# Nanobody variants against the ribosomal silencing factor RsfS

A tryptophan on a β-strand marked the site studied on RsfS, a ribosomal silencing factor from Bacillota. Beside it, a helical region presented aromatic, aliphatic and basic side chains. All structures and binding effects described here were computed, not measured.

Target sequence: MDTENFKNEIVEVLKEKKAKDLISIEVRDVTTLTDYFVICTGTSDRHRKSMADDVQEKAEALGMTVSMPVEGYNQSKWILIDCMDVVVNIFEKETRSRYNLEKLWSDGVLEEIRENNKEEKK

Starting nanobody (VHH): QVQLQESGGGLVQAGGSLRLSCAASERISDILIMGWYRQAPGKEREFVATIFSAGLIDYADSVKGRFTISRDNAKNTVYLQMNSLKPEDTAVYYCAAAKRGGGGVDEYWGQGTQVTVSS

Predicted complex (target, then binder):
């Protein structure tokens, strides 16, 4: 599976889990660390951990190596799931603002995932 | 557990220069992000500069062109060179590190070092 298709599968998992402010940043021409950063916000500790679990399950089902400790969710304000060519970041809102990865990687190609930015209810 | 030790703060006249140092207890090549934040009395802590493990650098607009962040992996130290200092740069400057661990990314902060810029 090529890296873009893998990134899209991960993004779909996060969309289904109702991730907030979901974006991806293509960085293959900017850094050698990875090809994509995927970044989103979860509304509670449980929400962030549930998203992380589903991302790990999807990556493993697709045969990807996932670099993450098994006891890894005790601190859930910034969960990082390293799938090699795709690095997933699941933030608490204030923590996301502190590090502002979008600005840090502004030379990458940003994609906003709009369906997760709209709530039907007020 | 990352321990951070800041140094280099002090009193300087406007237009002057200071260099802050942040020594880390671990290899800084293993730390995801290191950076500098500052807090003036009565204000919220604000971003100054970051350096990512791959060498990518970001600055706050208010310091761009005057401040330079750098690192020396052999000394496990991150620096902030502050030139053309202004009274509005007066603050406590904190070194911060974000390191992967414990199922996420853990944050570590230094004790802070005072920078005072007089007219």

Numbering is sequential along each chain and follows no antibody scheme. In the starting model, the binder's CDR3 lay along target W78 and L80 and reached R98 and Y99, assisted by CDR1 and framework Y37. CDR2 covered target L33, K103, L104 and W105. Each candidate carried one mutation of the working design, the best variant up to that point, and was compared with it.

## 1. I57→K

I57→K in CDR2 was predicted to give a poorer binder than the working design. The isoleucine had made no steady contact with the target, and the lysine variant could not be placed reliably, so contacts did not explain the decline. Isoleucine was retained.

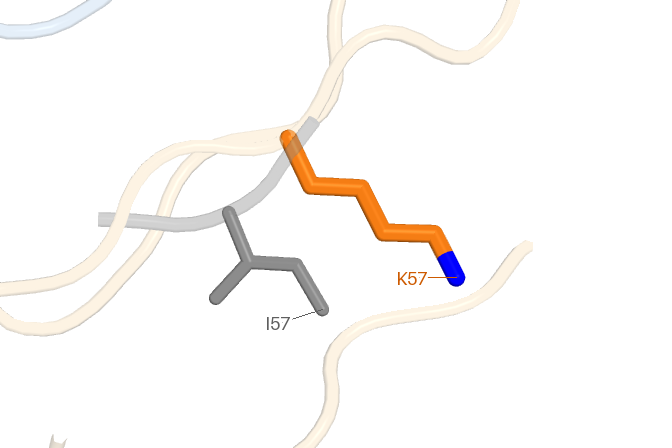
Close-up of I57→K, with the old side chain gray and the new one orange; target residues, blue elsewhere, were too distant to draw. Throughout, dashed lines are the polar contacts of just the one model drawn; some don't hold up in repeat predictions, and the text doesn't count them.

## 2. F52→S

Relative to the working design, F52→S was predicted to favor complex formation. The CDR2 phenylalanine had rested against target L33, L104 and W105, whereas serine made no persistent contact. The ring may have been too bulky for the loop to settle well on this hydrophobic patch. The mutation was carried forward.

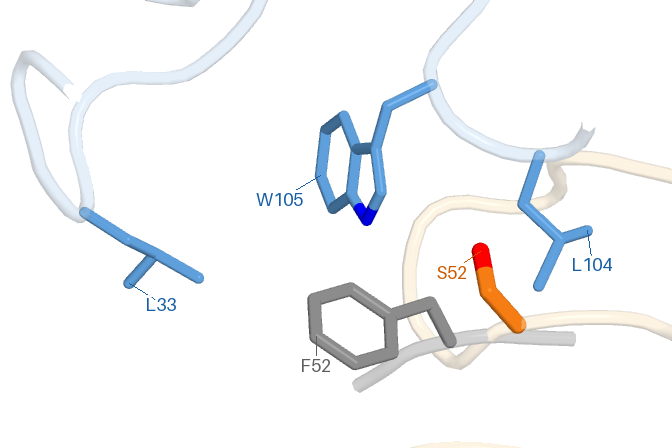
F52→S beside target L33, L104 and W105.

## 3. V105→A

For V105→A, the computed outcome was a large decline in binding. This CDR3 valine had formed a backbone-to-backbone hydrogen bond with target W78 while packing against W78 and L80. The alanine variant yielded no dependable model of the complex. Valine's shape and preference for an extended backbone probably supported the pairing, and it was kept.

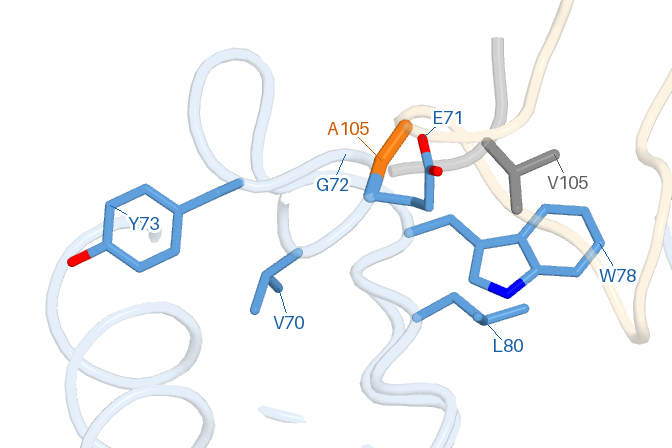
V105→A with nearby target residues, including Y73, W78 and L80.

## 4. L56→Y

Predicted binding was impaired in the L56→Y variant. The CDR2 leucine had packed against target L104 and W105. Tyrosine preserved those contacts, reached target V30 and hydrogen-bonded to its backbone. These additions apparently did not offset the cost of accommodating a large ring, and the mutation was dropped.

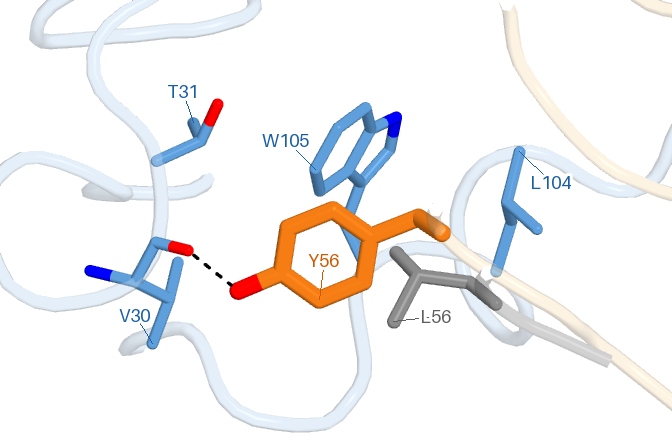
L56→Y among target V30, T31, L104 and W105.

## 5. G104→T

With G104→T, the binder was expected to bind more strongly. The CDR3 glycine had only grazed target S76, W78 and I79. Threonine packed against target Y73 and S76, and elsewhere binder D58 gained contact with target L104. A β-branched residue may have both filled space and stiffened the loop beside binder V105. The mutation joined the working design.

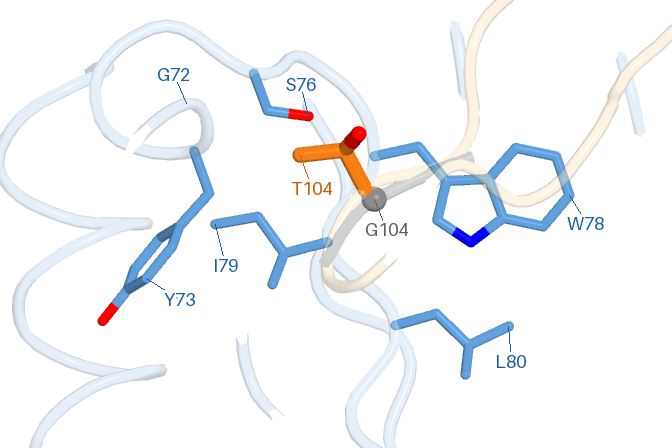
G104→T with target residues including Y73, S76, W78 and I79.

## 6. A96→P

A96→P was predicted to give a far poorer binder. At the base of CDR3, alanine and proline alike only brushed target Y99, so contacts offered no explanation. Proline lacks an amide hydrogen and restricts the backbone, which may have disturbed the strand leading into the loop. Alanine stayed.

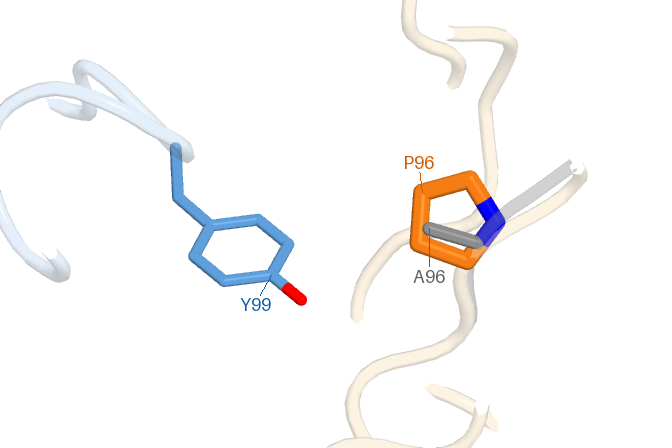
A96→P near target Y99.

## 7. T50→R

Compared with the working design, T50→R strongly disfavored complex formation in the model. The CDR2 threonine had scarcely reached target L104. Arginine lay against target Y99 and L104 and hydrogen-bonded to the backbone of R98 and Y99. Confining a long, charged side chain on this largely nonpolar surface probably cost more than those bonds returned. Threonine was kept.

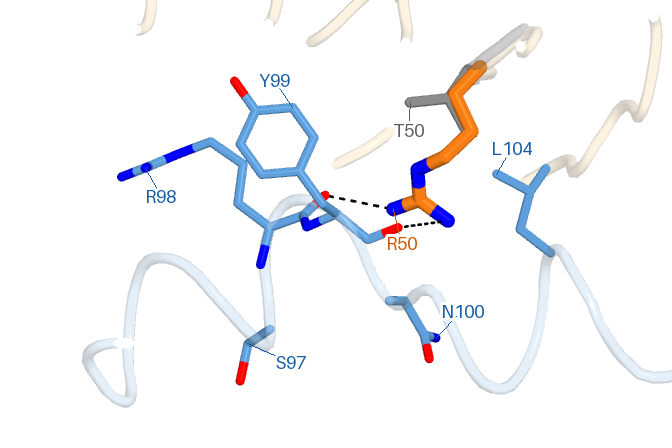
T50→R with target S97, R98, Y99, N100 and L104.

## 8. V105→M

The mutation V105→M brought a steep decline in predicted binding. Valine had paired with the backbone of target W78 and fitted against W78 and L80, whereas the methionine variant had no reliable placement. Hydrophobicity alone thus seemed insufficient, perhaps because methionine is longer, more flexible and unbranched. The working design was unchanged.

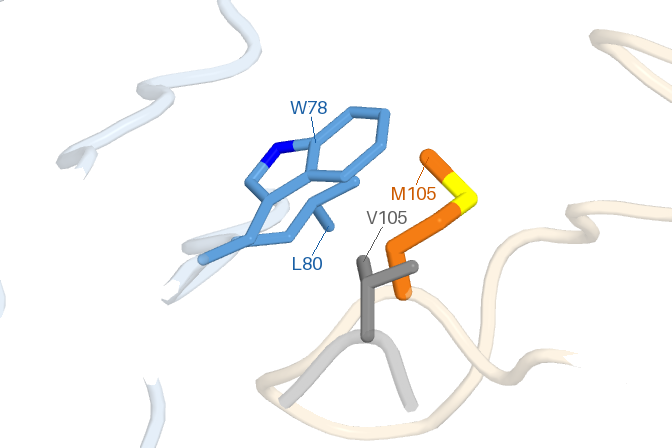
V105→M beside target W78 and L80.

## 9. I57→L

Modelled binding was essentially unchanged in the I57→L variant. In the working design, isoleucine now made glancing contact with target L104, and leucine did the same. Together with the lysine result, this suggested a preference for a nonpolar residue, with little dependence on its branching. The mutation was not adopted.

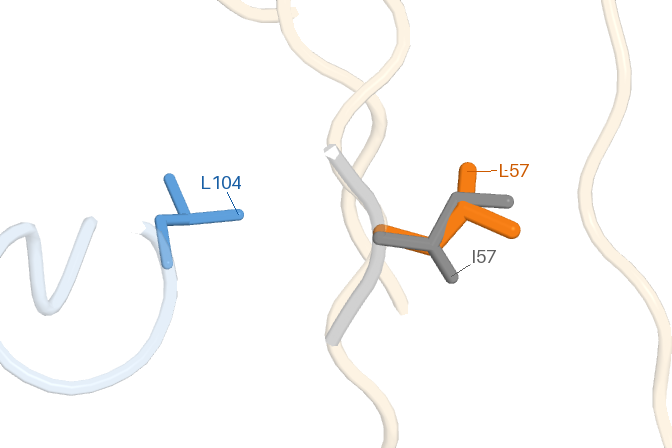
I57→L near target L104.

## 10. E107→S

With E107→S, the nanobody was expected to bind far less strongly. The CDR3 glutamate had packed against target R98 and Y99, forming a salt bridge with the arginine and a hydrogen bond with the tyrosine. Serine hydrogen-bonded to both but lost the packing and the charge pairing. The binder also shifted, and its I33 lost contact with target L104. Hydrogen bonding alone appeared unable to hold this region in place, and glutamate was retained.

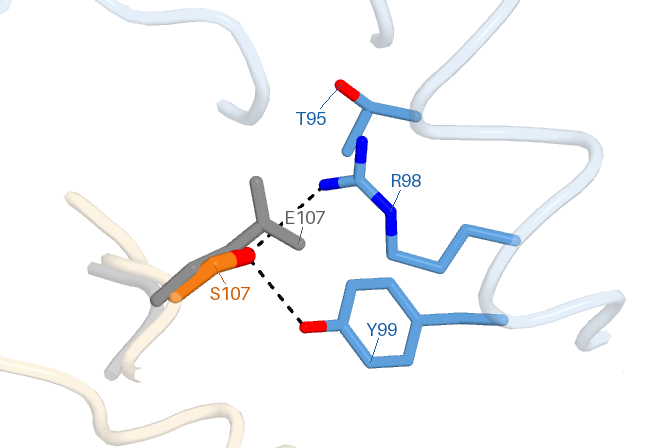
E107→S with target T95, R98 and Y99.

## 11. V105→L

V105→L was predicted to make a much poorer binder. Valine's fit against target W78 and L80 gave way to a complex that could not be modelled with confidence. Leucine is only one carbon larger but branches farther from the backbone. Taken with alanine and methionine, it pointed to a need for compact, β-branched bulk. Valine remained.

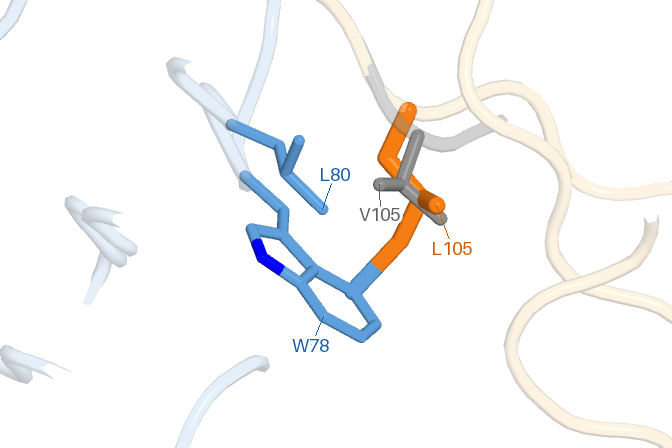
V105→L beside target W78 and L80.

## 12. E107→D

Relative to the working design, E107→D was computed to disfavor complex formation sharply. Aspartate preserved the negative charge, but the variant found no trustworthy position on the target. Being one methylene shorter, it probably could not reproduce glutamate's combination of packing, a salt bridge to target R98 and a hydrogen bond to target Y99. The mutation was discarded.

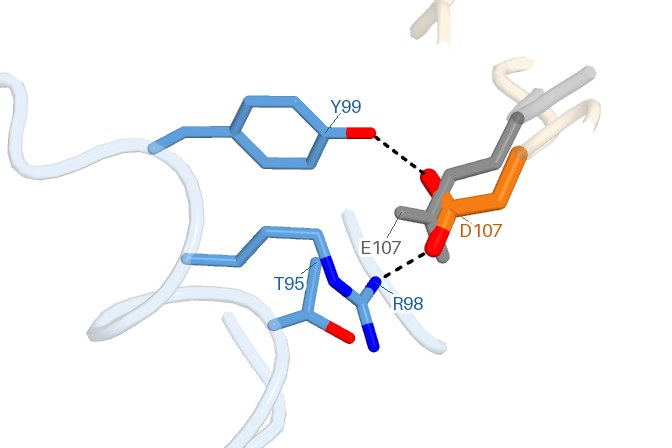
E107→D with target T95, R98 and Y99.

## 13. L32→F

For L32→F in CDR1, the predicted outcome was a decline in binding. By this stage the leucine only skimmed target L80. Phenylalanine packed against target W78, but binder D58 lost its contact with target L104. The larger ring may have gained local packing at the expense of the fit elsewhere. Leucine was kept.

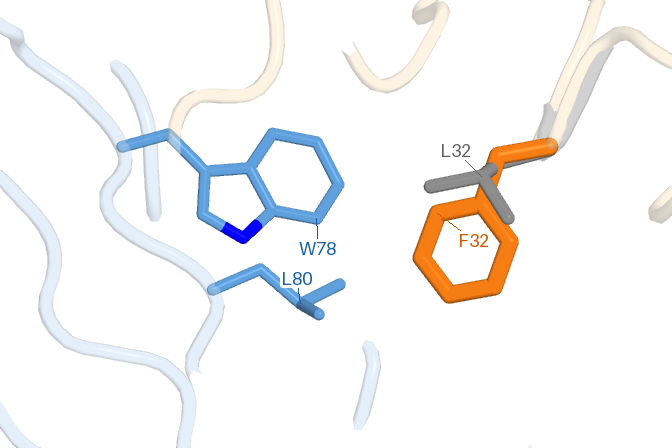
L32→F near target W78 and L80.

## 14. L56→P

Computed binding was improved in the L56→P variant. Proline maintained leucine's packing against target L104 and W105. In addition, binder A54 gained contact with target L33 and W105, and binder R100 formed a hydrogen bond to target S67. The compact, rigid ring may have shaped CDR2 to sit closer to the patch, consistent with the poorer result for bulky tyrosine. The mutation was carried forward.

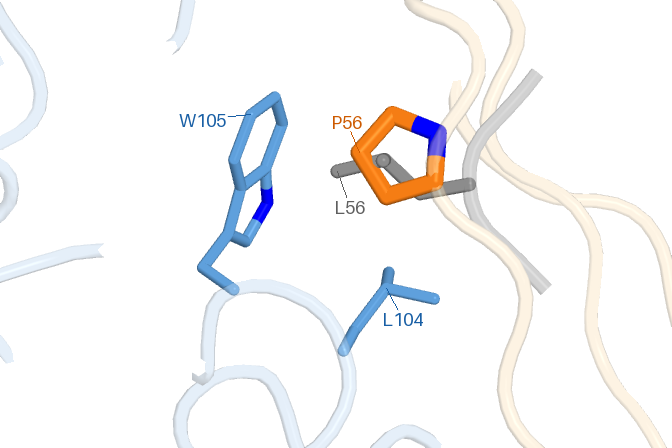
L56→P beside target L104 and W105.

## 15. D58→F

With D58→F, the binder was expected to bind about as strongly as before. Both residues at this CDR2 position packed against target K103 and L104, but phenylalanine gave up the salt bridge to K103. That lysine also lost its hydrogen bond to the backbone of binder Y59 and its salt bridge with binder D61, while binder R100 lost its bond to target S67. Greater nonpolar burial may have compensated. Aspartate was retained.

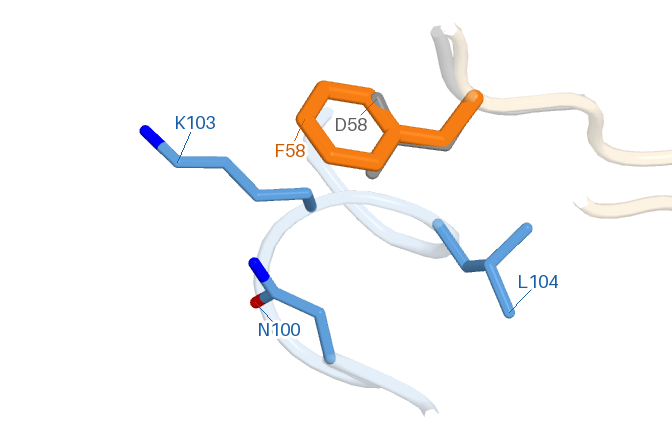
D58→F with target N100, K103 and L104.

## 16. S52→R

S52→R was predicted to give a far poorer binder than the working design. Serine had lightly touched target L104 and W105, and the arginine variant could not be positioned reliably. As with phenylalanine, bulk seemed unwelcome here, and a charge beside the hydrophobic patch probably added to the penalty. Serine stayed.

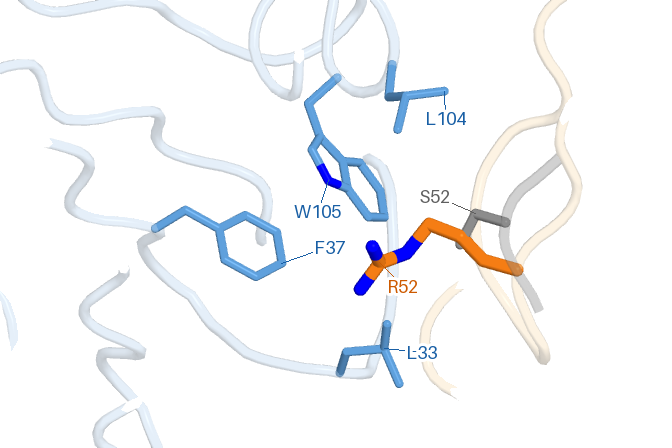
S52→R among target L33, F37, L104 and W105.

## The final design and the preferences of the site

The best design combined F52→S + G104→T + L56→P. Its predicted binding was far better than that of the starting nanobody, and its interface was modelled with confidence.

Final sequence: QVQLQESGGGLVQAGGSLRLSCAASERISDILIMGWYRQAPGKEREFVATISSAGPIDYADSVKGRFTISRDNAKNTVYLQMNSLKPEDTAVYYCAAAKRGGGTVDEYWGQGTQVTVSS

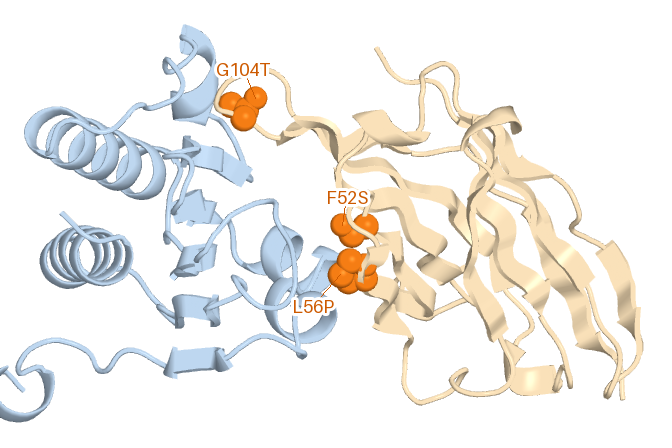
The whole final complex, with the target pale blue, the binder pale orange and side chains that differ from the start as orange spheres.

In CDR3, the predictions favored valine at binder position 105, paired with the backbone of target W78 and packed against W78 and L80. Smaller and larger replacements all fared much worse. They likewise favored glutamate at binder position 107, where both charge and reach appeared necessary to engage target R98 and Y99. Threonine was preferred to glycine at binder position 104, against target Y73 and S76. Binder Y37 against target R98, and the salt bridge from binder R100 to target D82, appeared in both the starting and final models but were not varied.

In CDR2, the predictions favored compact residues over target L33, L104 and W105: serine at binder position 52 and proline at 56. Binder position 57 accepted isoleucine or leucine, and 58 accepted aspartate or phenylalanine beside target K103. The predictions disfavored long basic side chains at binder positions 50, 52 and 57, aromatic rings at 32, 52 and 56, and proline at 96. Overall, they favored side chains of fitting size and shape over larger ones that merely added contacts.